A phenylalanine in a loop of the DUF1413 domain-containing protein from Pseudomonas is the landmark of this site. The starting nanobody meets it with all three CDR loops, while CDR1 and CDR3 also reach the neighbouring helices.

Target: MTQVIIDIPEELFSTISNRAQHSGHKFEEVALALLSLGATSLSADAEDAAMGDALLAAIVERAKKKPVNVEFTTRDLAEPAEWLRVTPATRKSVGRSFSKNVREGFVGTVVHTKRKTPQNKNIYVRRQD

Starting nanobody: QVQLQESGGGLVQPGGSLRLSCAASGSLAGIIAEGWYRQTPGNQRELVATIKGNGKTNYADSLKGRFTISRENAENTVYLQMNSLKPEDTAIYYCKYLRPRITGSHPSYWGQGTQVTVSS

Predicted starting complex, target first:
């Protein structure tokens, strides 16, 4: 058991105190419940980001192995399970990062075609080495 | 889990040549760049050369023309050819590679280093 001392803003203190009074729980019980919920939420965000990095790495590797002159989108390169494991916000971050890495020459000989699908997704292609 | 193993270091006379190798194994998906760095006692690691996924290279200005970085994709190996070696090239040489990240800078992974000693 580790103890720490923190300063609680007046408004947060009042909120916790009011919850404790109305629920019949002690202040510390309400505070610990809220901290536990927050820690769980932060852990889920970290996991989502880690899954996003893994998805990006997989897409980069698969793009580098595409047959030359075969067009693709980042979505084409994602396995359904990989895609569904990350949040929509993280899927957007993957797309932006992949596009940036292609522009900067980091994804083998993959380039932007400068064309988009009807759904407004960038189309890429791997060129001859 | 990525493992990098440098080899090819050793003792060489001034004017001589060495070829360093860095073999990568383990979870290699998505490598976007490789490079070589070197370090002398009491100093920070300094850039020697990098190579991007598209084959574009970059060199420290002072080493341009003497050192050449290259990559063999079939063997997951990056090389540093070092010619016209001078005593000031004496250092521990480290290979490095980068993987992509959705936000922020690309994380770096380092080998354990190989000693190059140019006797004078």

Every structure and outcome here comes from computation, and none from measurement. Each mutant is built on and compared with the baseline, the best design so far. Numbering is sequential along each chain, and all mutations are in the nanobody.

## Position 32 in CDR1

Ile32 to Trp comes out far behind in the prediction. The isoleucine rests against the target's Phe106, whereas the mutant cannot be placed reliably. An indole ring may simply need more room than there is.

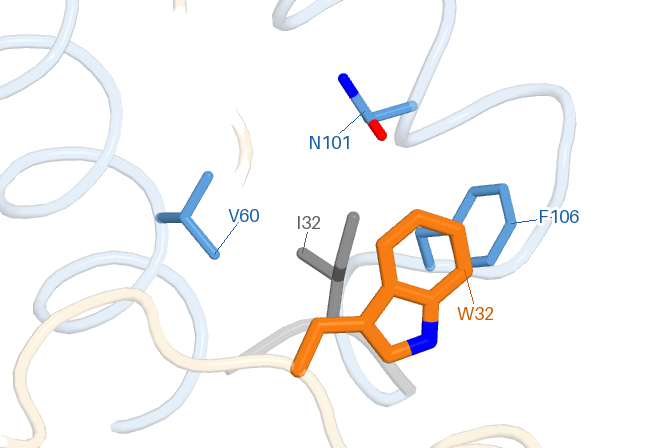
Ile32 to Trp on the earlier pose, with the old side chain gray, the new one orange and target Val60, Asn101 and Phe106 blue. Dashes in these pictures mark polar contacts in a single prediction; a bond that most other predictions lack is treated as absent in the text.

## CDR1 with position 100

Gly30 to His, Ile31 to Asn, Ala33 to Leu and Pro100 to Tyr together make binding far less likely, by the model. In the baseline, the backbones of Gly30 and Ile31 hydrogen-bond to target Glu61 and Lys64, Ala33 meets target Phe106, and Pro100 lies on target Leu56 and Ala57. No dependable pose remains, and no single mutation can be blamed.

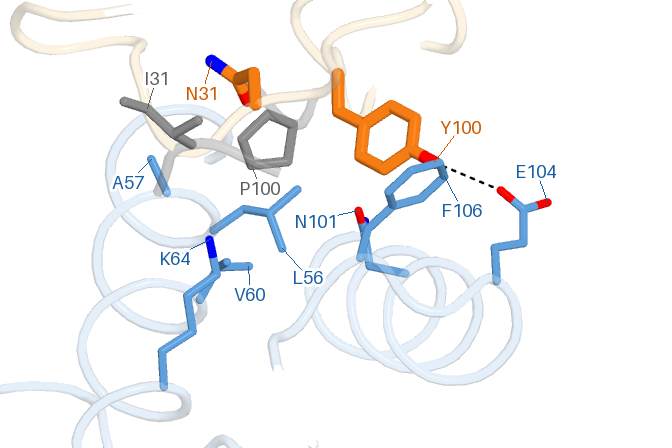
Pro100 to Tyr and Ile31 to Asn, with target Leu56, Ala57, Lys64 and Phe106.

## Position 58 in CDR2

With Asn58 to Thr, the nanobody is predicted to bind more tightly, and this becomes the baseline. Neither residue keeps contact with the target, so the interface does not explain the gain.

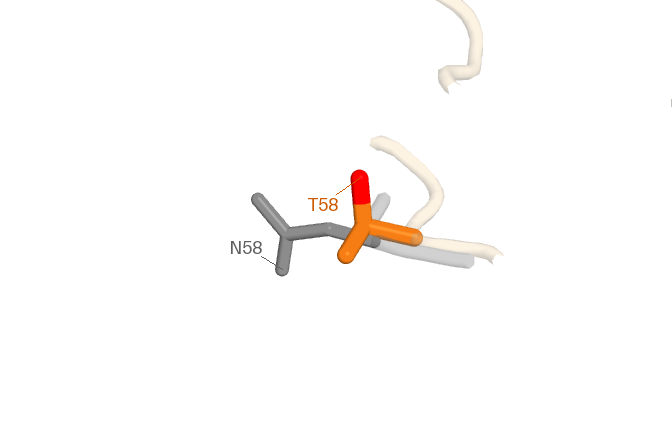
Asn58 to Thr, with no target residue close enough to draw.

## Position 99 in CDR3

Arg99 to Thr comes out ahead in the prediction and is kept. Arginine only grazes target Ala57, and threonine makes no lasting contact. Hydrogen bonds from Gly30 to the target's Ala57 backbone and from His106 to target Asn101 disappear, leaving the improvement unexplained.

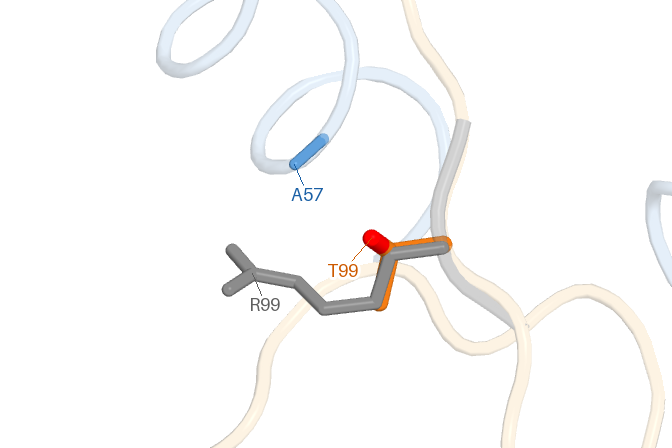
Arg99 to Thr beside target Ala57.

## Position 30 in CDR1

The Gly30 to Met mutant is predicted to bind far more weakly. Glycine's backbone bond to target Glu61 gives way to methionine packing against target Leu56, Ala57, Val60, Asn101 and Phe106, and the nanobody shifts.

Arg101 gains a salt bridge with target Asp53, but Ile31, Ala33 and Lys52 lose their respective contacts with target Lys64, Phe106 and Glu104. The new packing apparently cannot repay what the shift disrupts.

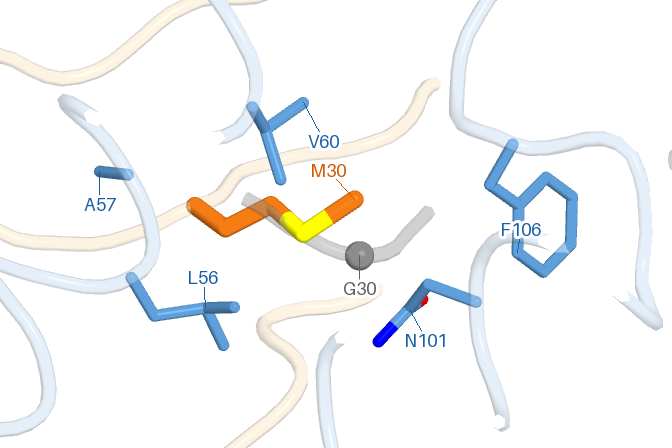
Gly30 to Met, with the old binder on the new pose, among target Leu56, Val60 and Phe106.

## Position 54 in CDR2

Asn54 to Phe falls far behind in the prediction. Asparagine sits against target Gly105, their backbones hydrogen-bonded, while the mutant finds no convincing pose. A bulky ring may prevent that close approach.

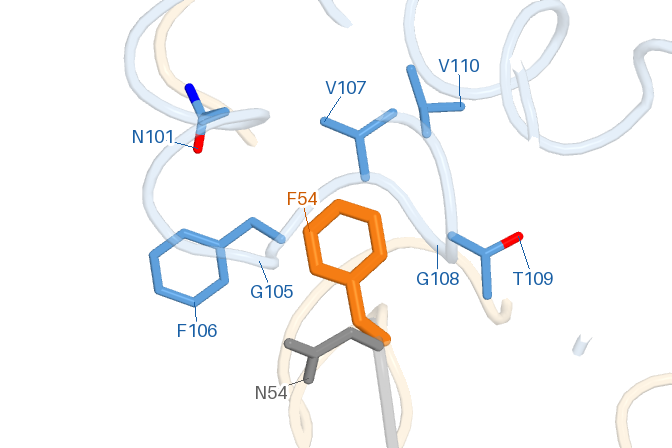
Asn54 to Phe on the earlier pose, near target Gly105, Phe106 and Val107.

## Valine at position 32

Ile32 to Val makes the nanobody more likely to bind, by the model, and joins the baseline. Valine keeps the contact with target Phe106, while the binder's His106 gains packing on that ring and a hydrogen bond to target Asn101. Given the tryptophan result, a smaller hydrophobic residue plausibly lets the loops settle around the phenylalanine.

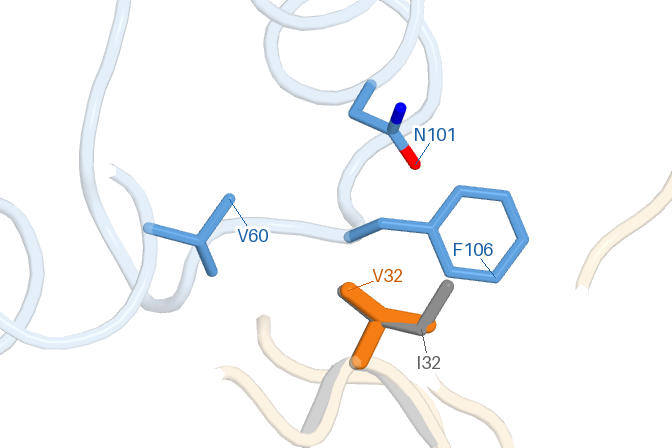
Ile32 to Val beside target Val60, Asn101 and Phe106.

## Positions 31, 52, 53 and 101

Combining Ile31 to Val, Lys52 to Arg, Gly53 to Val and Arg101 to Gly gives much weaker predicted binding. Ile31, Lys52 and Arg101 had hydrogen-bonded to target Lys64, Glu104 and Ser97 respectively, with Gly53 skimming the target's Phe106 loop. The mutant has no reliable placement, and the individual effects cannot be separated.

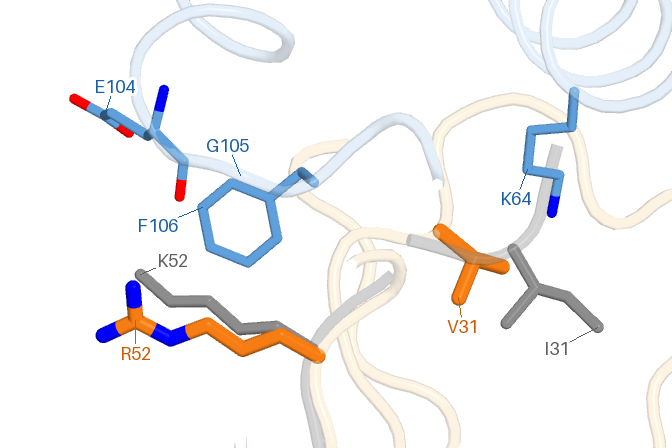
Lys52 to Arg and Ile31 to Val on the earlier pose, with target Lys64, Glu104 and Phe106.

## Positions 31, 32, 54 and 100

Ile31 to Trp, Val32 to Ile, Asn54 to Tyr and Pro100 to Lys together come out far behind in the prediction. The original residues contact target Lys64, Phe106, Gly105 and Leu56 respectively, but the new pose is uncertain. Tyrosine at 54 echoes the earlier phenylalanine, though any of these mutations could contribute.

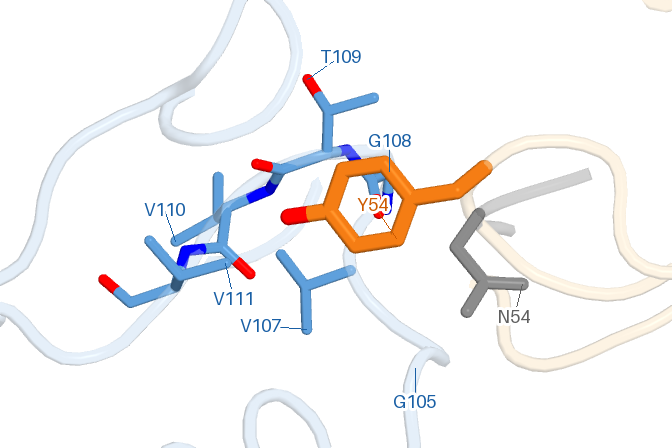
Asn54 to Tyr on the earlier pose, near target Gly105, Val107 and Gly108.

## Phenylalanine at position 53

Gly53 to Phe leaves the design far less likely to bind, by the model. Glycine lightly brushes target Gly105, Phe106 and Gly108. With phenylalanine no trustworthy pose emerges, perhaps because the ring crowds this loop.

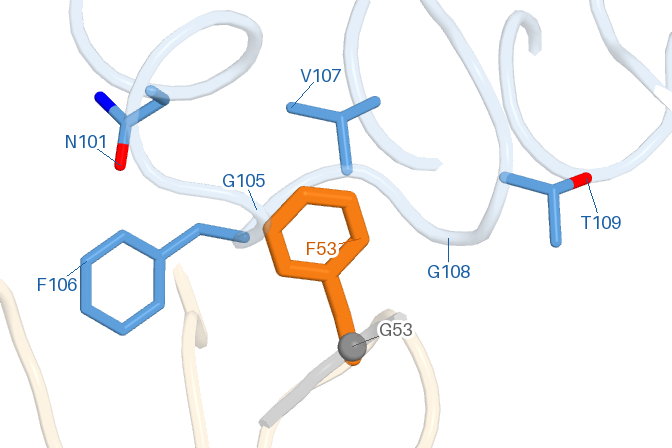
Gly53 to Phe on the earlier pose, with target Gly105, Phe106 and Gly108.

## Position 28 in CDR1

Leu28 to Ile comes out about level in the prediction, so the baseline stands. Leucine has no persistent contact and its isomer only just reaches target Glu61, consistent with a peripheral position.

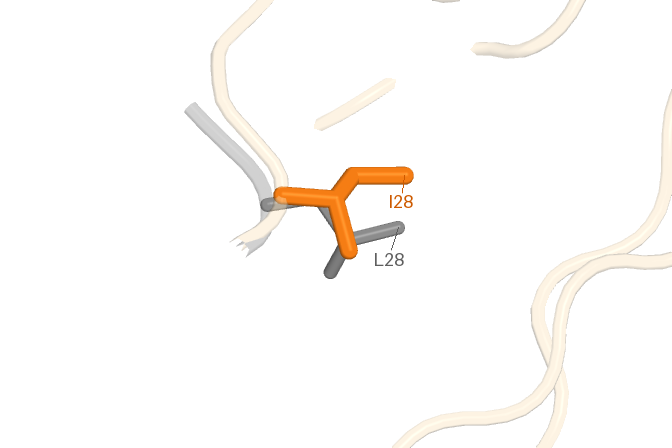
Leu28 to Ile, with no target residue close enough to draw.

## Histidine at position 30

Gly30 to His, now alone, is predicted to weaken binding greatly. The baseline's backbone bond to target Glu61 gives way to an uncertain pose. Alongside methionine, this suggests that a large side chain cannot fit so near the helix.

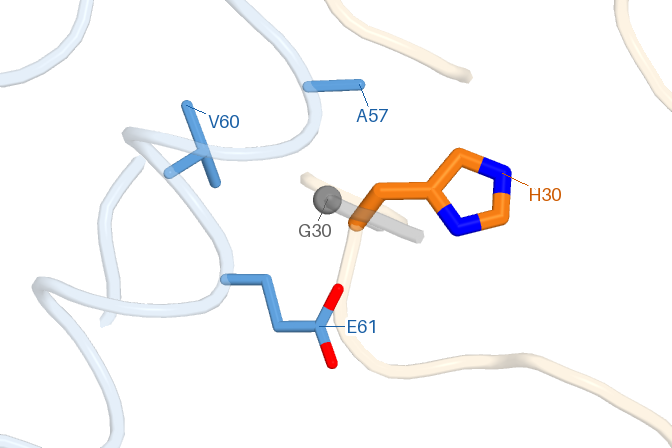
Gly30 to His beside target Ala57, Val60 and Glu61.

## Arginine at position 53

The prediction puts Gly53 to Arg far behind. Where glycine skims the target's Phe106 loop, arginine yields no dependable arrangement. It differs chemically from phenylalanine, so their shared bulk is the likelier problem.

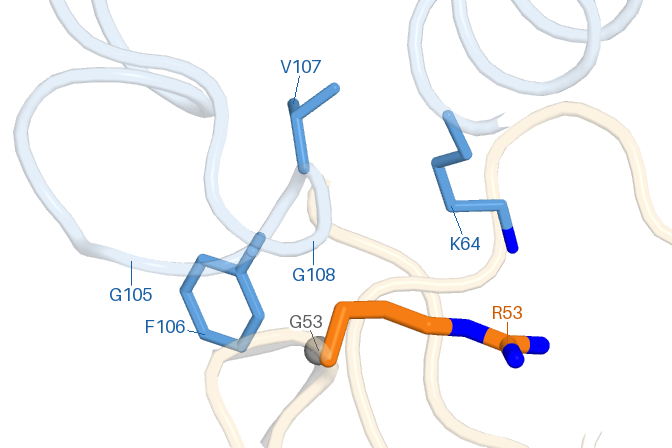
Gly53 to Arg on the earlier pose, with target Lys64, Phe106 and Gly108.

## Position 102 in CDR3

With Ile102 to Phe, the design is far less likely to bind, by the model. Isoleucine nestles among target Ala49, Gly52, Asp53, Leu56, Ser93 and Val94. Phenylalanine keeps most of these and the backbone bond to Asp53, but trades target Leu56 for Thr90. The flat ring may fit between these helices less well than a branched chain.

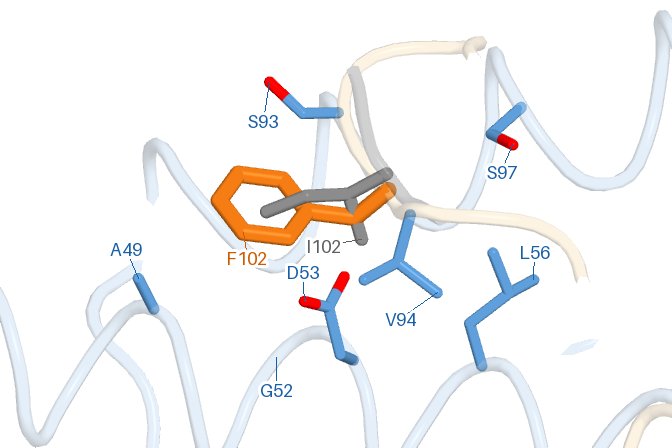
Ile102 to Phe among target Ala49, Asp53, Leu56, Ser93 and Val94.

## Position 34 in CDR1

Glu34 to Gln leaves predicted binding essentially unchanged and is not adopted. It removes a negative charge, but neither residue steadily engages the target.

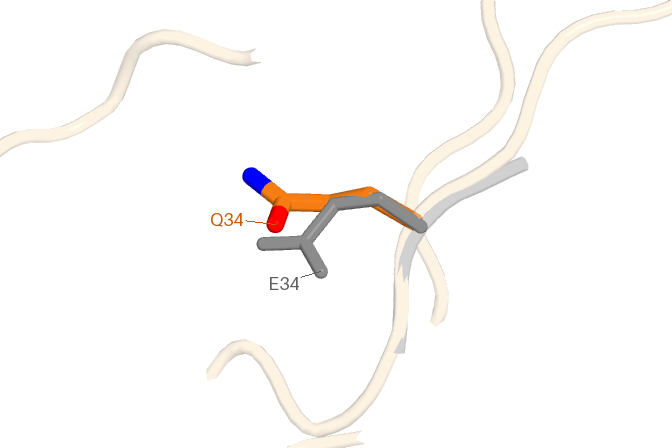
Glu34 to Gln, with no target residue close enough to draw.

## Positions 28, 34, 98 and 101

Leu28 to Ile, Glu34 to Gln, Leu98 to Ala and Arg101 to Asn together come out ahead in the prediction, and all enter the baseline. The binder's Asn101 retains the backbone bond to target Ser97 but drops arginine's packing against target Asp53. Ile28 grazes target Glu61, while positions 34 and 98 make no stable contact.

Elsewhere, framework Glu75 gains a salt bridge with target Lys64, and Ile102 loses contact with target Leu56. The mutations at 28 and 34 were neutral alone, which hints at 98, 101 or a joint effect without settling it.

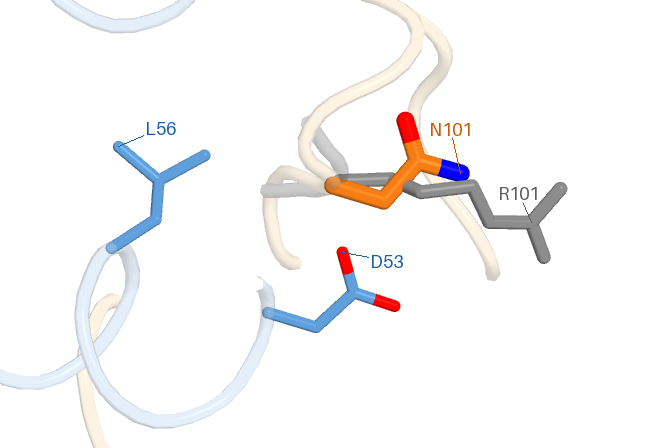
Arg101 to Asn beside target Asp53 and Leu56.

## Threonine at position 53

Gly53 to Thr roughly ties with the baseline in the prediction and is not kept. Glycine's light touch becomes packing against target Lys64 and hydrogen bonds to the backbone of target Phe106 and Gly108, but the Glu75 salt bridge goes. A small polar residue seems to fit, with gains and losses perhaps cancelling.

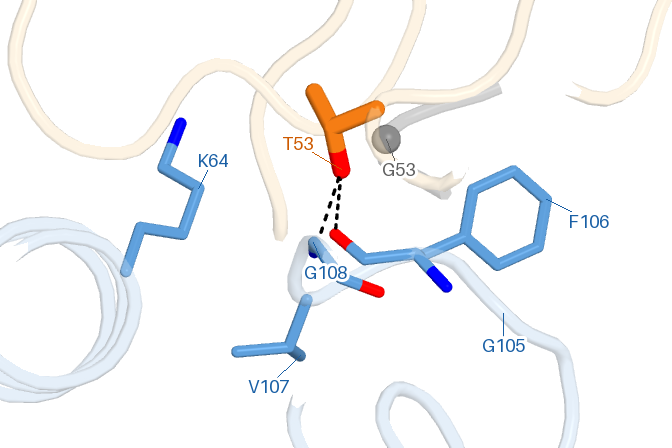
Gly53 to Thr with target Lys64, Phe106 and Gly108.

## Position 107 in CDR3

The Pro107 to Leu mutant is about as likely to bind as the baseline, by the model, so proline stays. Proline has no regular contact, and leucine merely brushes target Asp53. Ile102 loses packing against target Asp53 and Val94, at no evident net cost.

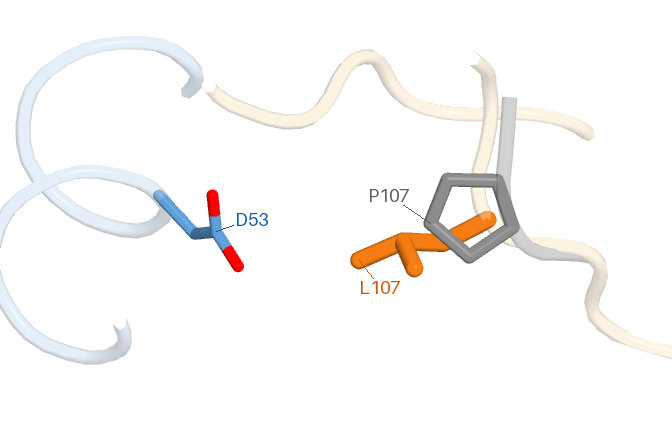
Pro107 to Leu beside target Asp53.

## What this target wants

The best design carries Leu28 to Ile, Ile32 to Val, Glu34 to Gln, Asn58 to Thr, Leu98 to Ala, Arg99 to Thr and Arg101 to Asn. It comes out far ahead of the start in the prediction, with a confidently modelled interface.

Final nanobody: QVQLQESGGGLVQPGGSLRLSCAASGSIAGIVAQGWYRQTPGNQRELVATIKGNGKTTYADSLKGRFTISRENAENTVYLQMNSLKPEDTAIYYCKYATPNITGSHPSYWGQGTQVTVSS

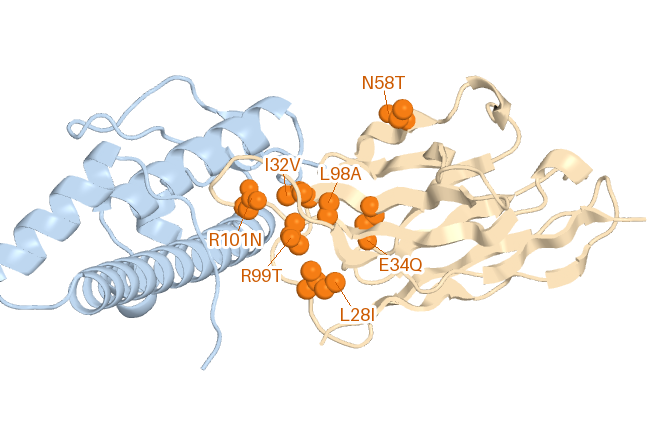
The final complex, with the target pale blue, the binder pale orange and side chains that differ from the start as orange spheres.

Around the target's Phe106, the predictions favor compact hydrophobic residues: valine at binder position 32, beside Ala33. The binder's Lys52 and His106 also lean on the ring while hydrogen-bonding to the target's Glu104 backbone and Asn101. Along the helices, the favored design keeps Ala29 on target Ala57, Pro100 on target Leu56 and the branched Ile102 near target Val94, with Glu75 pairing with target Lys64.

Much of the hydrogen bonding uses the binder's backbone, at 30, 31, 54, 101 and 102, which may explain why added bulk fares poorly. The predictions favor glycine at 30, glycine or threonine at 53 and asparagine at 54. They argue against large side chains at those positions and aromatic rings at 32 or 102, even when a larger residue offers new contacts.